Engineer: What is the starting design, and how does it sit on its target?

The target is an anti-sigma factor antagonist from Chlorobiales: MNSRQHHAKHFSSYVLFATQNDEDFISLTLNTQVSSSRAVIEVSGELWGGEQSQPLYNEVTRLLEAGQKEVVLNISNVFFANSSGVGLLIRLHVKAEKLGAKLIIANPTPNLKKVFETMNLTQVLHIESAAA

The binder is an antibody Fv: VH: QVQLVQSGAEVKKPGASVKVSCKASGYTFTSYIIHWVRQAPGQGLEWMGWIGPDDGNTNYAQKFQGRVTMTRDTSISTAYMELSRLRSDDTAVYYCARQLFPGRGVPLITFDYWGQGTLVTVSS VL: DIQMTQSPSSLSASVGDRVTITCRASQSILNLLNWYQQKPGKAPKLLIYALDILESGVPSRFSGSGSGTDFTLTISSLQPEDFATYYCQQNNGGNSTFGQGTKVEIK

Folding the sequences together gives this model.
Amino acid sequence: MNSRQHHAKHFSSYVLFATQNDEDFISLTLNTQVSSSRAVIEVSGELWGGEQSQPLYNEVTRLLEAGQKEVVLNISNVFFANSSGVGLLIRLHVKAEKLGAKLIIANPTPNLKKVFETMNLTQVLHIESAAA
Amino acid sequence: QVQLVQSGAEVKKPGASVKVSCKASGYTFTSYIIHWVRQAPGQGLEWMGWIGPDDGNTNYAQKFQGRVTMTRDTSISTAYMELSRLRSDDTAVYYCARQLFPGRGVPLITFDYWGQGTLVTVSS
Amino acid sequence: DIQMTQSPSSLSASVGDRVTITCRASQSILNLLNWYQQKPGKAPKLLIYALDILESGVPSRFSGSGSGTDFTLTISSLQPEDFATYYCQQNNGGNSTFGQGTKVEIK
Repeated sequence: MNSRQHHAKHFSSYVLFATQNDEDFISLTLNTQVSSSRAVIEVSGELWGGEQSQPLYNEVTRLLEAGQKEVVLNISNVFFANSSGVGLLIRLHVKAEKLGAKLIIANPTPNLKKVFETMNLTQVLHIESAAA
Repeated sequence: QVQLVQSGAEVKKPGASVKVSCKASGYTFTSYIIHWVRQAPGQGLEWMGWIGPDDGNTNYAQKFQGRVTMTRDTSISTAYMELSRLRSDDTAVYYCARQLFPGRGVPLITFDYWGQGTLVTVSS
Repeated sequence: DIQMTQSPSSLSASVGDRVTITCRASQSILNLLNWYQQKPGKAPKLLIYALDILESGVPSRFSGSGSGTDFTLTISSLQPEDFATYYCQQNNGGNSTFGQGTKVEIK
């Protein structure tokens, strides 16, 4: 059974993109939970960057500008990212560093982990593969 | 104040080598990658490569592989770029530039501080 | 190598004009697109990095946008100090290339 137990609270958010494409809607679902030590965003779907992924950029930016010092993106349910989607993760990392905060990319799938390794991003991004 | 101060202008003959220095101040030298960029007269910017000042590792643009050597002396916070077998089309202003973020290196090639530039003229 | 093509190569504009400069990559990139300003006899100055993040001290009239292969620098209201040459720069996994530049001149 799909049992997901998460100890964080506060709120969750879902975002649907309106696109000009008439058929394939590429979903990106966010569920944000803030605890005493960090904010965790559960990310599901695909990362295509640009307008499709703007809600992720906005949500991380909101948390960072509200003073969060640690933001975790749990990408265990992200099954694909194109180059613009990977670029978005790097842009969010840069924004966090500029604001004196830390963005953690948690639980990449084997395919995304290989993408990060191939692009030499394991030295740039804060990537964690263990349950936090 | 972050500052990168380069050595003075050089005039060289074809076939010679030139070594340009870049002295850093106002920050922890070993924490930031140093890049080299050149600009031929009236032309655009051309990235040449980088050196990690802490470990001395380098990455050179393909065009310069085999002709460029980047080094550093951490005791005086100075980076060096040497270009060998000079040709007339190597005439350019050579810049050193600091990478924006410390320690993470290669994938974020962005330059927040630049040296004043060093004119290297190659003529017979 | 990824080639970056800027358009136009030069333009003439008046103070107060809205100016747009485009940069096109020869293949899709990570949207880690930077913009630099250069005045004659001076080193380049970082304006925008990672697509749309303004460097400290850069006026808000500068903005960056785009994705994939097509990127834009916008100056919403051109000021006298903005007459310069502008360069885009891509960073795709440890190598970098610049566009050929766009010169912005007074009309």

Analyst: All structures and binding outcomes here are computer predictions, not measurements. Numbering is sequential along each chain; H: and L: mark the heavy and light chains, and target residues have no prefix.

The Fv covers a mostly helical surface. In CDR-H3, H:F101 and H:L108 meet V94, while H:P107 lies against L121 and V124. CDR-L1 reaches S83, G87, I90 and M119. CDR-L2 contacts R91, V94 and K98, with a salt bridge from L:D52 to R91.

Engineer: Could you help me understand how the first step, L:L32->N with L:L54->R, affects recognition?

Analyst: Predicted recognition suffers. L:L32 rests on I90 and the L:L54 backbone hydrogen-bonds to K98, but the variant has no reliable placement. Asparagine may suit I90 poorly, or arginine may repel K98.

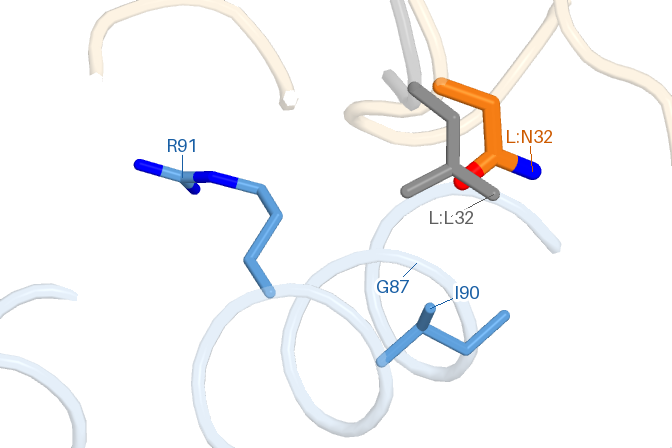
L:L32->N overlaid on the earlier pose, with the old side chain gray, the new one orange, and target G87, I90 and R91 blue. The close-ups each come from a single predicted structure, whose polar contacts are dashed; only those that persist from model to model count as bonds in the text.

Engineer: Gain, loss or no change from H:D112->G with L:L51->A?

Analyst: A predicted loss. H:D112 in CDR-H3 has no stable target contact, whereas L:L51 leans on R91. The new pose is uncertain; alanine may give up that packing, or glycine may loosen the loop.

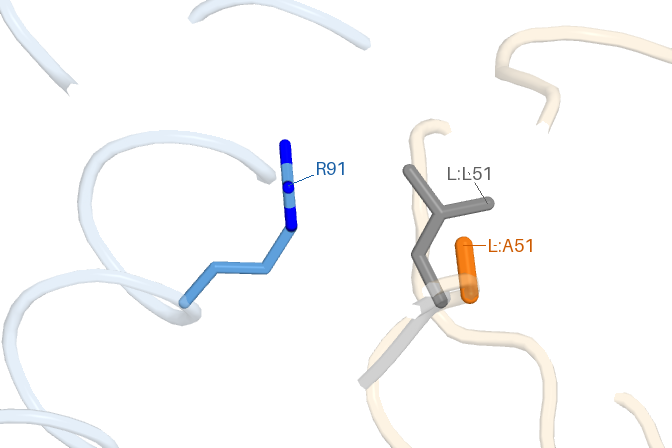
L:L51->A beside R91, overlaid on the earlier pose.

Engineer: Does H:P107->L with L:L51->Y make this a better binder?

Analyst: No, a worse one in the model. The original residues meet L121, V124 and R91, and their replacements cannot be placed with confidence. Both are larger, so either might crowd the interface.

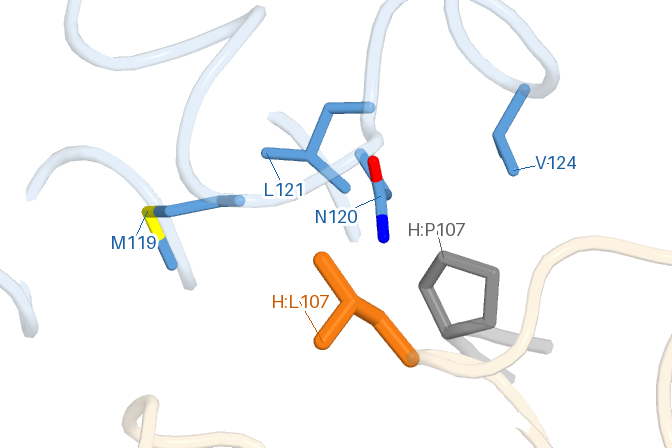
H:P107->L near M119, N120, L121 and V124.

Engineer: True or false: L:Y49->W strengthens binding.

Analyst: False; predicted binding weakens. This framework tyrosine sits against V94. Tryptophan leaves the pose unresolved, perhaps because its larger ring does not fit there.

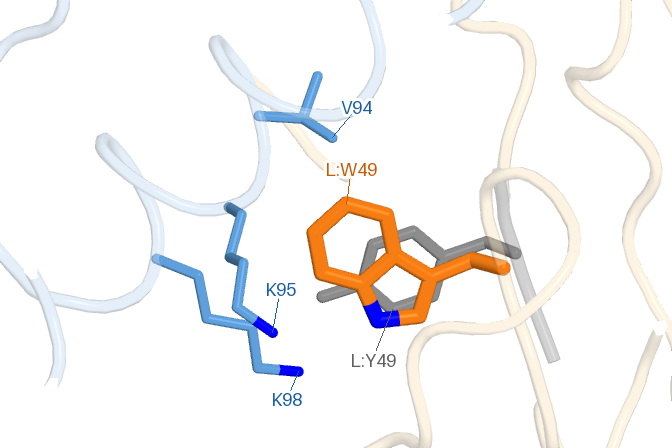
L:Y49->W near V94, K95 and K98.

Engineer: Can H:F101->R with L:L51->A be regarded as beneficial?

Analyst: No, it is computed to be detrimental. H:F101 lies on V94 and E97, and L:L51 on R91. Arginine could in principle pair with E97, but no dependable pose emerges. Either mutation may sacrifice nonpolar packing.

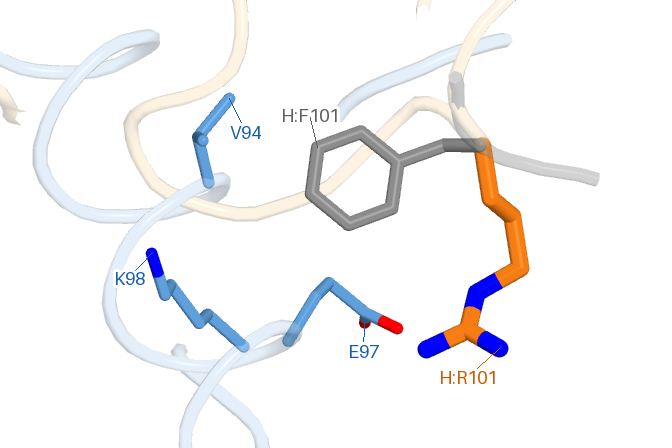
H:F101->R near V94, E97 and K98, overlaid on the earlier pose.

Engineer: Is the binder improved by L:L32->F with L:G93->S?

Analyst: It appears not; modelled binding worsens, and the new contacts are uncertain. Phenylalanine may be too bulky where leucine meets I90, although replacing L:G93, which has no lasting target contact, could also disturb CDR-L3.

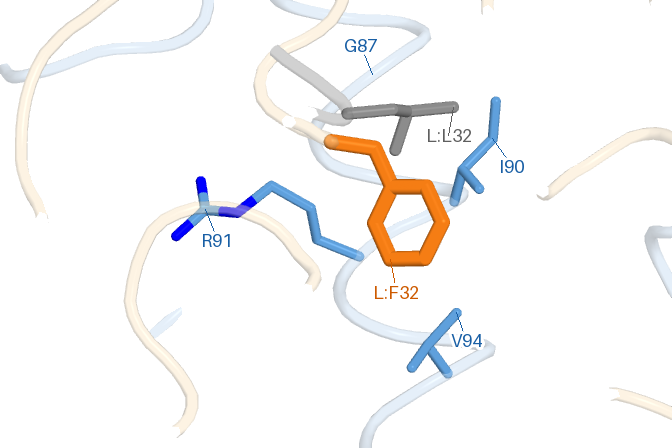
L:L32->F near G87, I90, R91 and V94, overlaid on the earlier pose.

Engineer: How does L:N31->A with L:I53->F affect recognition?

Analyst: Predicted recognition improves, and this becomes the incumbent, the design that later steps build on. L:I53 meets V94, whereas phenylalanine spans R91, V94 and K95, plausibly using the nonpolar stems of the basic side chains. L:N31 only grazes S84 and R91, and alanine grazes R91. The two contributions cannot be separated.

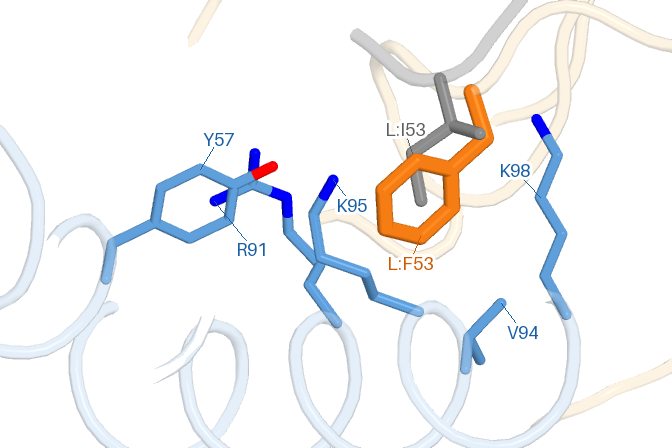
L:I53->F with Y57, R91, V94, K95 and K98.

Engineer: Gain, loss or no change from H:P107->K?

Analyst: A computed loss. The variant has no trustworthy pose, but a long, charged side chain probably suits proline's hydrophobic surroundings near L121 poorly.

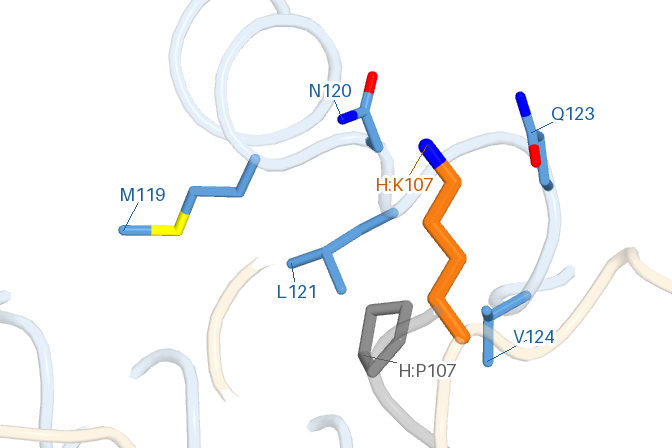
H:P107->K near M119, L121 and V124, overlaid on the earlier pose.

Engineer: Does L:L51->W with L:L54->E make a better binder?

Analyst: No, a far worse one by prediction. L:L51 rests against R91, while L:L54 now only brushes K98. Tryptophan may crowd R91, but without a clear pose, glutamate could equally be responsible.

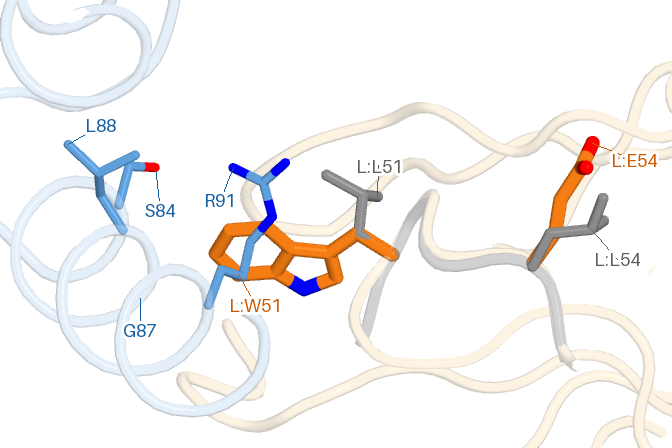
L:L51->W and L:L54->E overlaid on the earlier pose, with S84, G87, L88 and R91.

Engineer: True or false: L:L30->R with L:L51->K strengthens binding.

Analyst: False; expected binding gets much weaker. These leucines cover S83, V86, M119 and R91, and the variant finds no convincing placement. Both mutations bring positive charge to an already basic face, so repulsion is plausible.

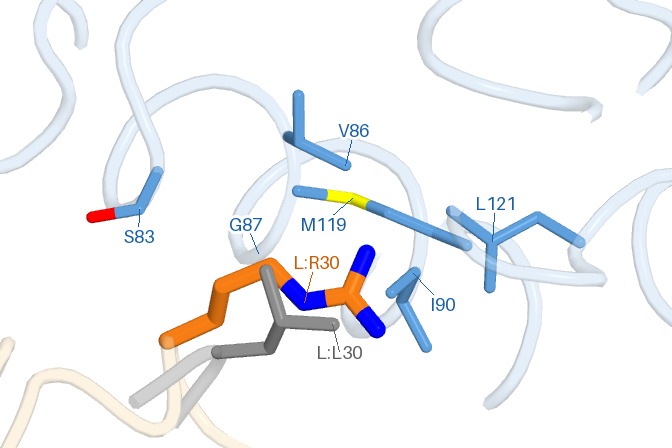
L:L30->R near S83, V86 and M119, overlaid on the earlier pose.

Engineer: Is H:G105->F beneficial for engaging the target?

Analyst: Yes, it is predicted to be, and it is kept. Glycine scarcely reaches V124, while phenylalanine contacts I90, H93, V94 and V124. The ring seems to let CDR-H3 cover more of this hydrophobic patch.

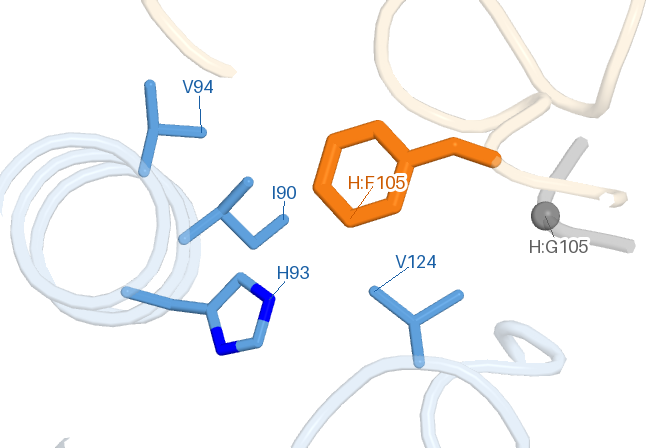
H:G105->F with I90, H93, V94 and V124.

Engineer: Is the binder improved by L:D52->E?

Analyst: It appears so in the model, and the mutation joins the incumbent. Glutamate keeps the R91 salt bridge and adds packing and a hydrogen bond with Y57, presumably through its longer reach. L:F53 also gains K98, although H:F105 loses H93 and V94, and the L:A50 backbone loses its hydrogen bond to R91.

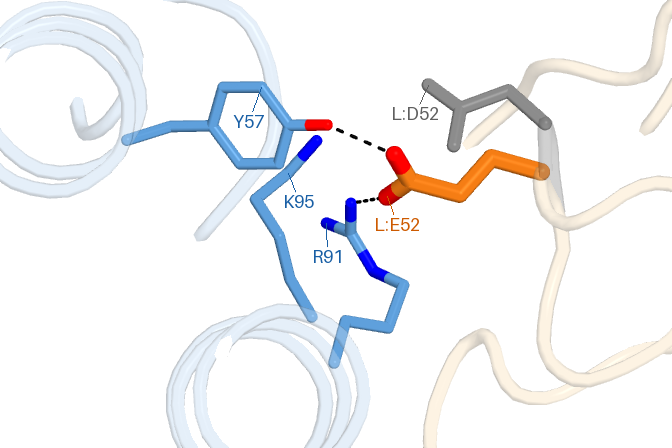
L:D52->E with Y57, R91 and K95.

Engineer: What does L:I29->F with L:L54->P do to recognition?

Analyst: Computed recognition improves, and both carry forward. L:I29 skims S83 and S84, whereas L:F29 makes a backbone hydrogen bond to S83. Proline, like the leucine before it, only brushes K98. Either mutation may help by adjusting its loop's shape.

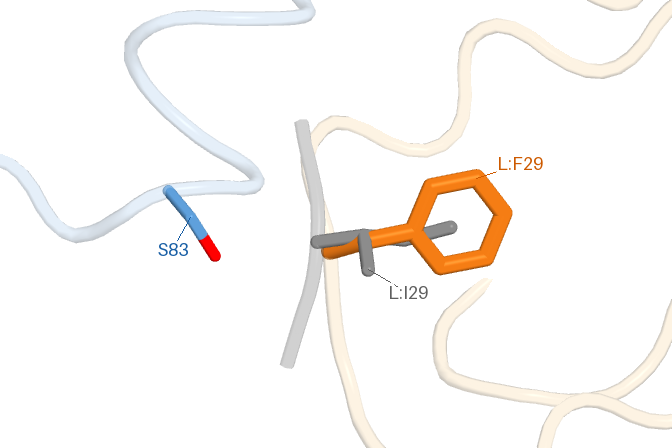
L:I29->F beside S83.

Engineer: Gain, loss or no change from L:E52->L?

Analyst: A large predicted loss, with no reliable pose. Leucine can form neither the R91 salt bridge nor the Y57 hydrogen bond, which suggests that the carboxylate anchors CDR-L2.

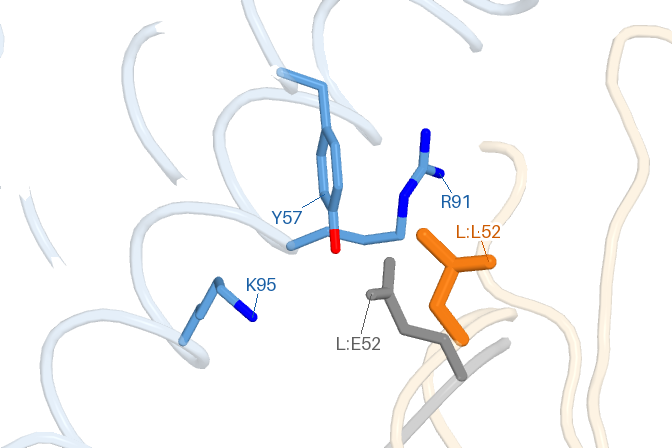
L:E52->L with Y57, R91 and K95.

Engineer: Does L:L30->Q make a better binder?

Analyst: No, it is predicted to be about the same, so leucine stays. Leucine contacts S83, V86, G87 and M119, and glutamine retains S83 and M119. The position apparently tolerates a neutral polar side chain.

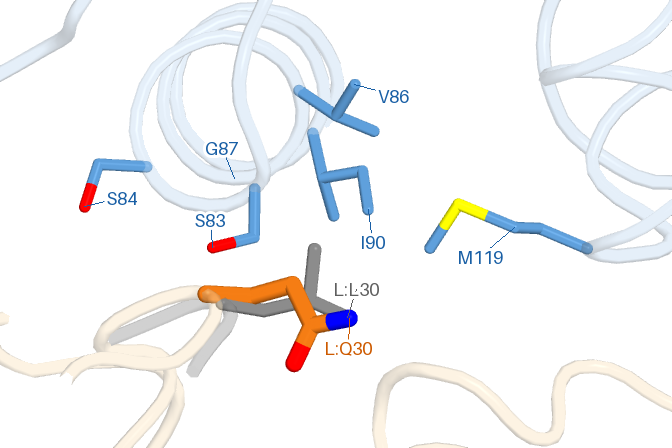
L:L30->Q near S83, V86, G87 and M119.

Engineer: True or false: L:F53->R strengthens binding.

Analyst: False; modelled binding is far weaker. The ring lies across R91, V94, K95 and K98. The arginine variant's placement is uncertain, but a positive charge among those basic residues is probably repelled.

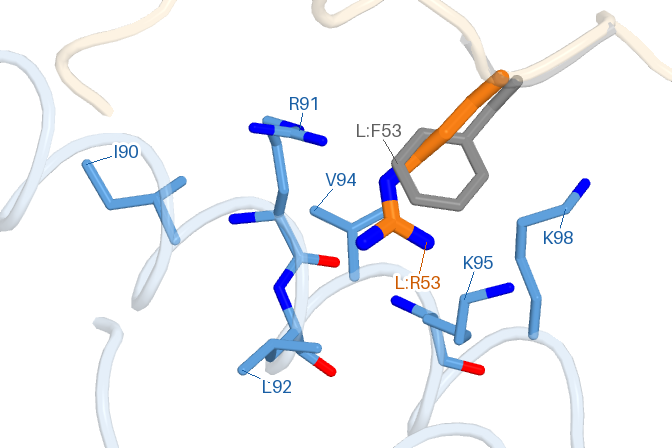
L:F53->R near R91, V94, K95 and K98, overlaid on the earlier pose.

Engineer: Can H:P107->G be regarded as beneficial?

Analyst: Yes, by prediction, and it is kept. Proline touches L121, while glycine holds no consistent contact. Elsewhere, H:F101 gains V124, and H:R104 gains packing and a backbone hydrogen bond with N120. Since leucine and lysine appear in poorer variants, glycine's flexibility may be what lets CDR-H3 settle.

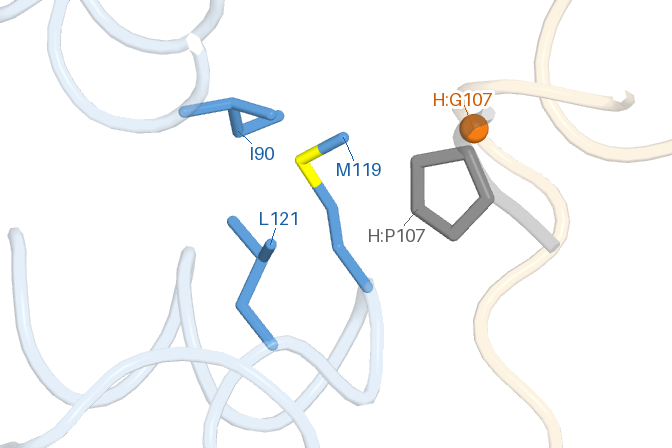
H:P107->G near I90, M119 and L121.

Engineer: Which design is best overall?

Analyst: This last incumbent, which has a confidently modelled interface and is predicted to bind far better than the start. It carries H:G105->F, H:P107->G, L:I29->F, L:N31->A, L:D52->E, L:I53->F and L:L54->P.

Its sequence is: VH: QVQLVQSGAEVKKPGASVKVSCKASGYTFTSYIIHWVRQAPGQGLEWMGWIGPDDGNTNYAQKFQGRVTMTRDTSISTAYMELSRLRSDDTAVYYCARQLFPGRFVGLITFDYWGQGTLVTVSS VL: DIQMTQSPSSLSASVGDRVTITCRASQSFLALLNWYQQKPGKAPKLLIYALEFPESGVPSRFSGSGSGTDFTLTISSLQPEDFATYYCQQNNGGNSTFGQGTKVEIK

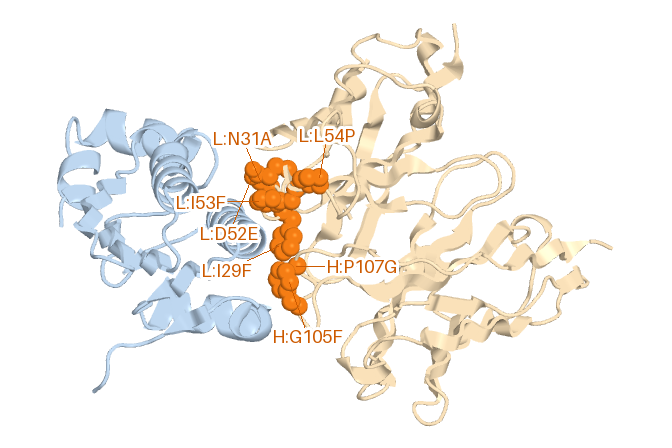
The final complex, with the target pale blue, the binder pale orange, and side chains that differ from the start as orange spheres.

Engineer: What does this target want from a binder?

Analyst: Along the basic stretch, the predictions favor an acid long enough to reach both R91 and Y57, as L:E52 does, beside an aromatic L:F53 across R91, V94, K95 and K98. On the hydrophobic patch of I90, M119, L121 and V124, they favor a ring at H:F105, with a flexible H:G107 nearby. H:F101 and L:Y49 cover V94, while L:L30, L:L32 and L:L51 complete the packing, and L:L30 also accepts glutamine.

They disfavor leucine in place of L:E52, positive charge in place of L:F53 or H:P107, and tryptophan in place of L:Y49. Keeping H:F101, L:L32 and L:L51 also looks prudent, although that evidence comes only from paired mutations.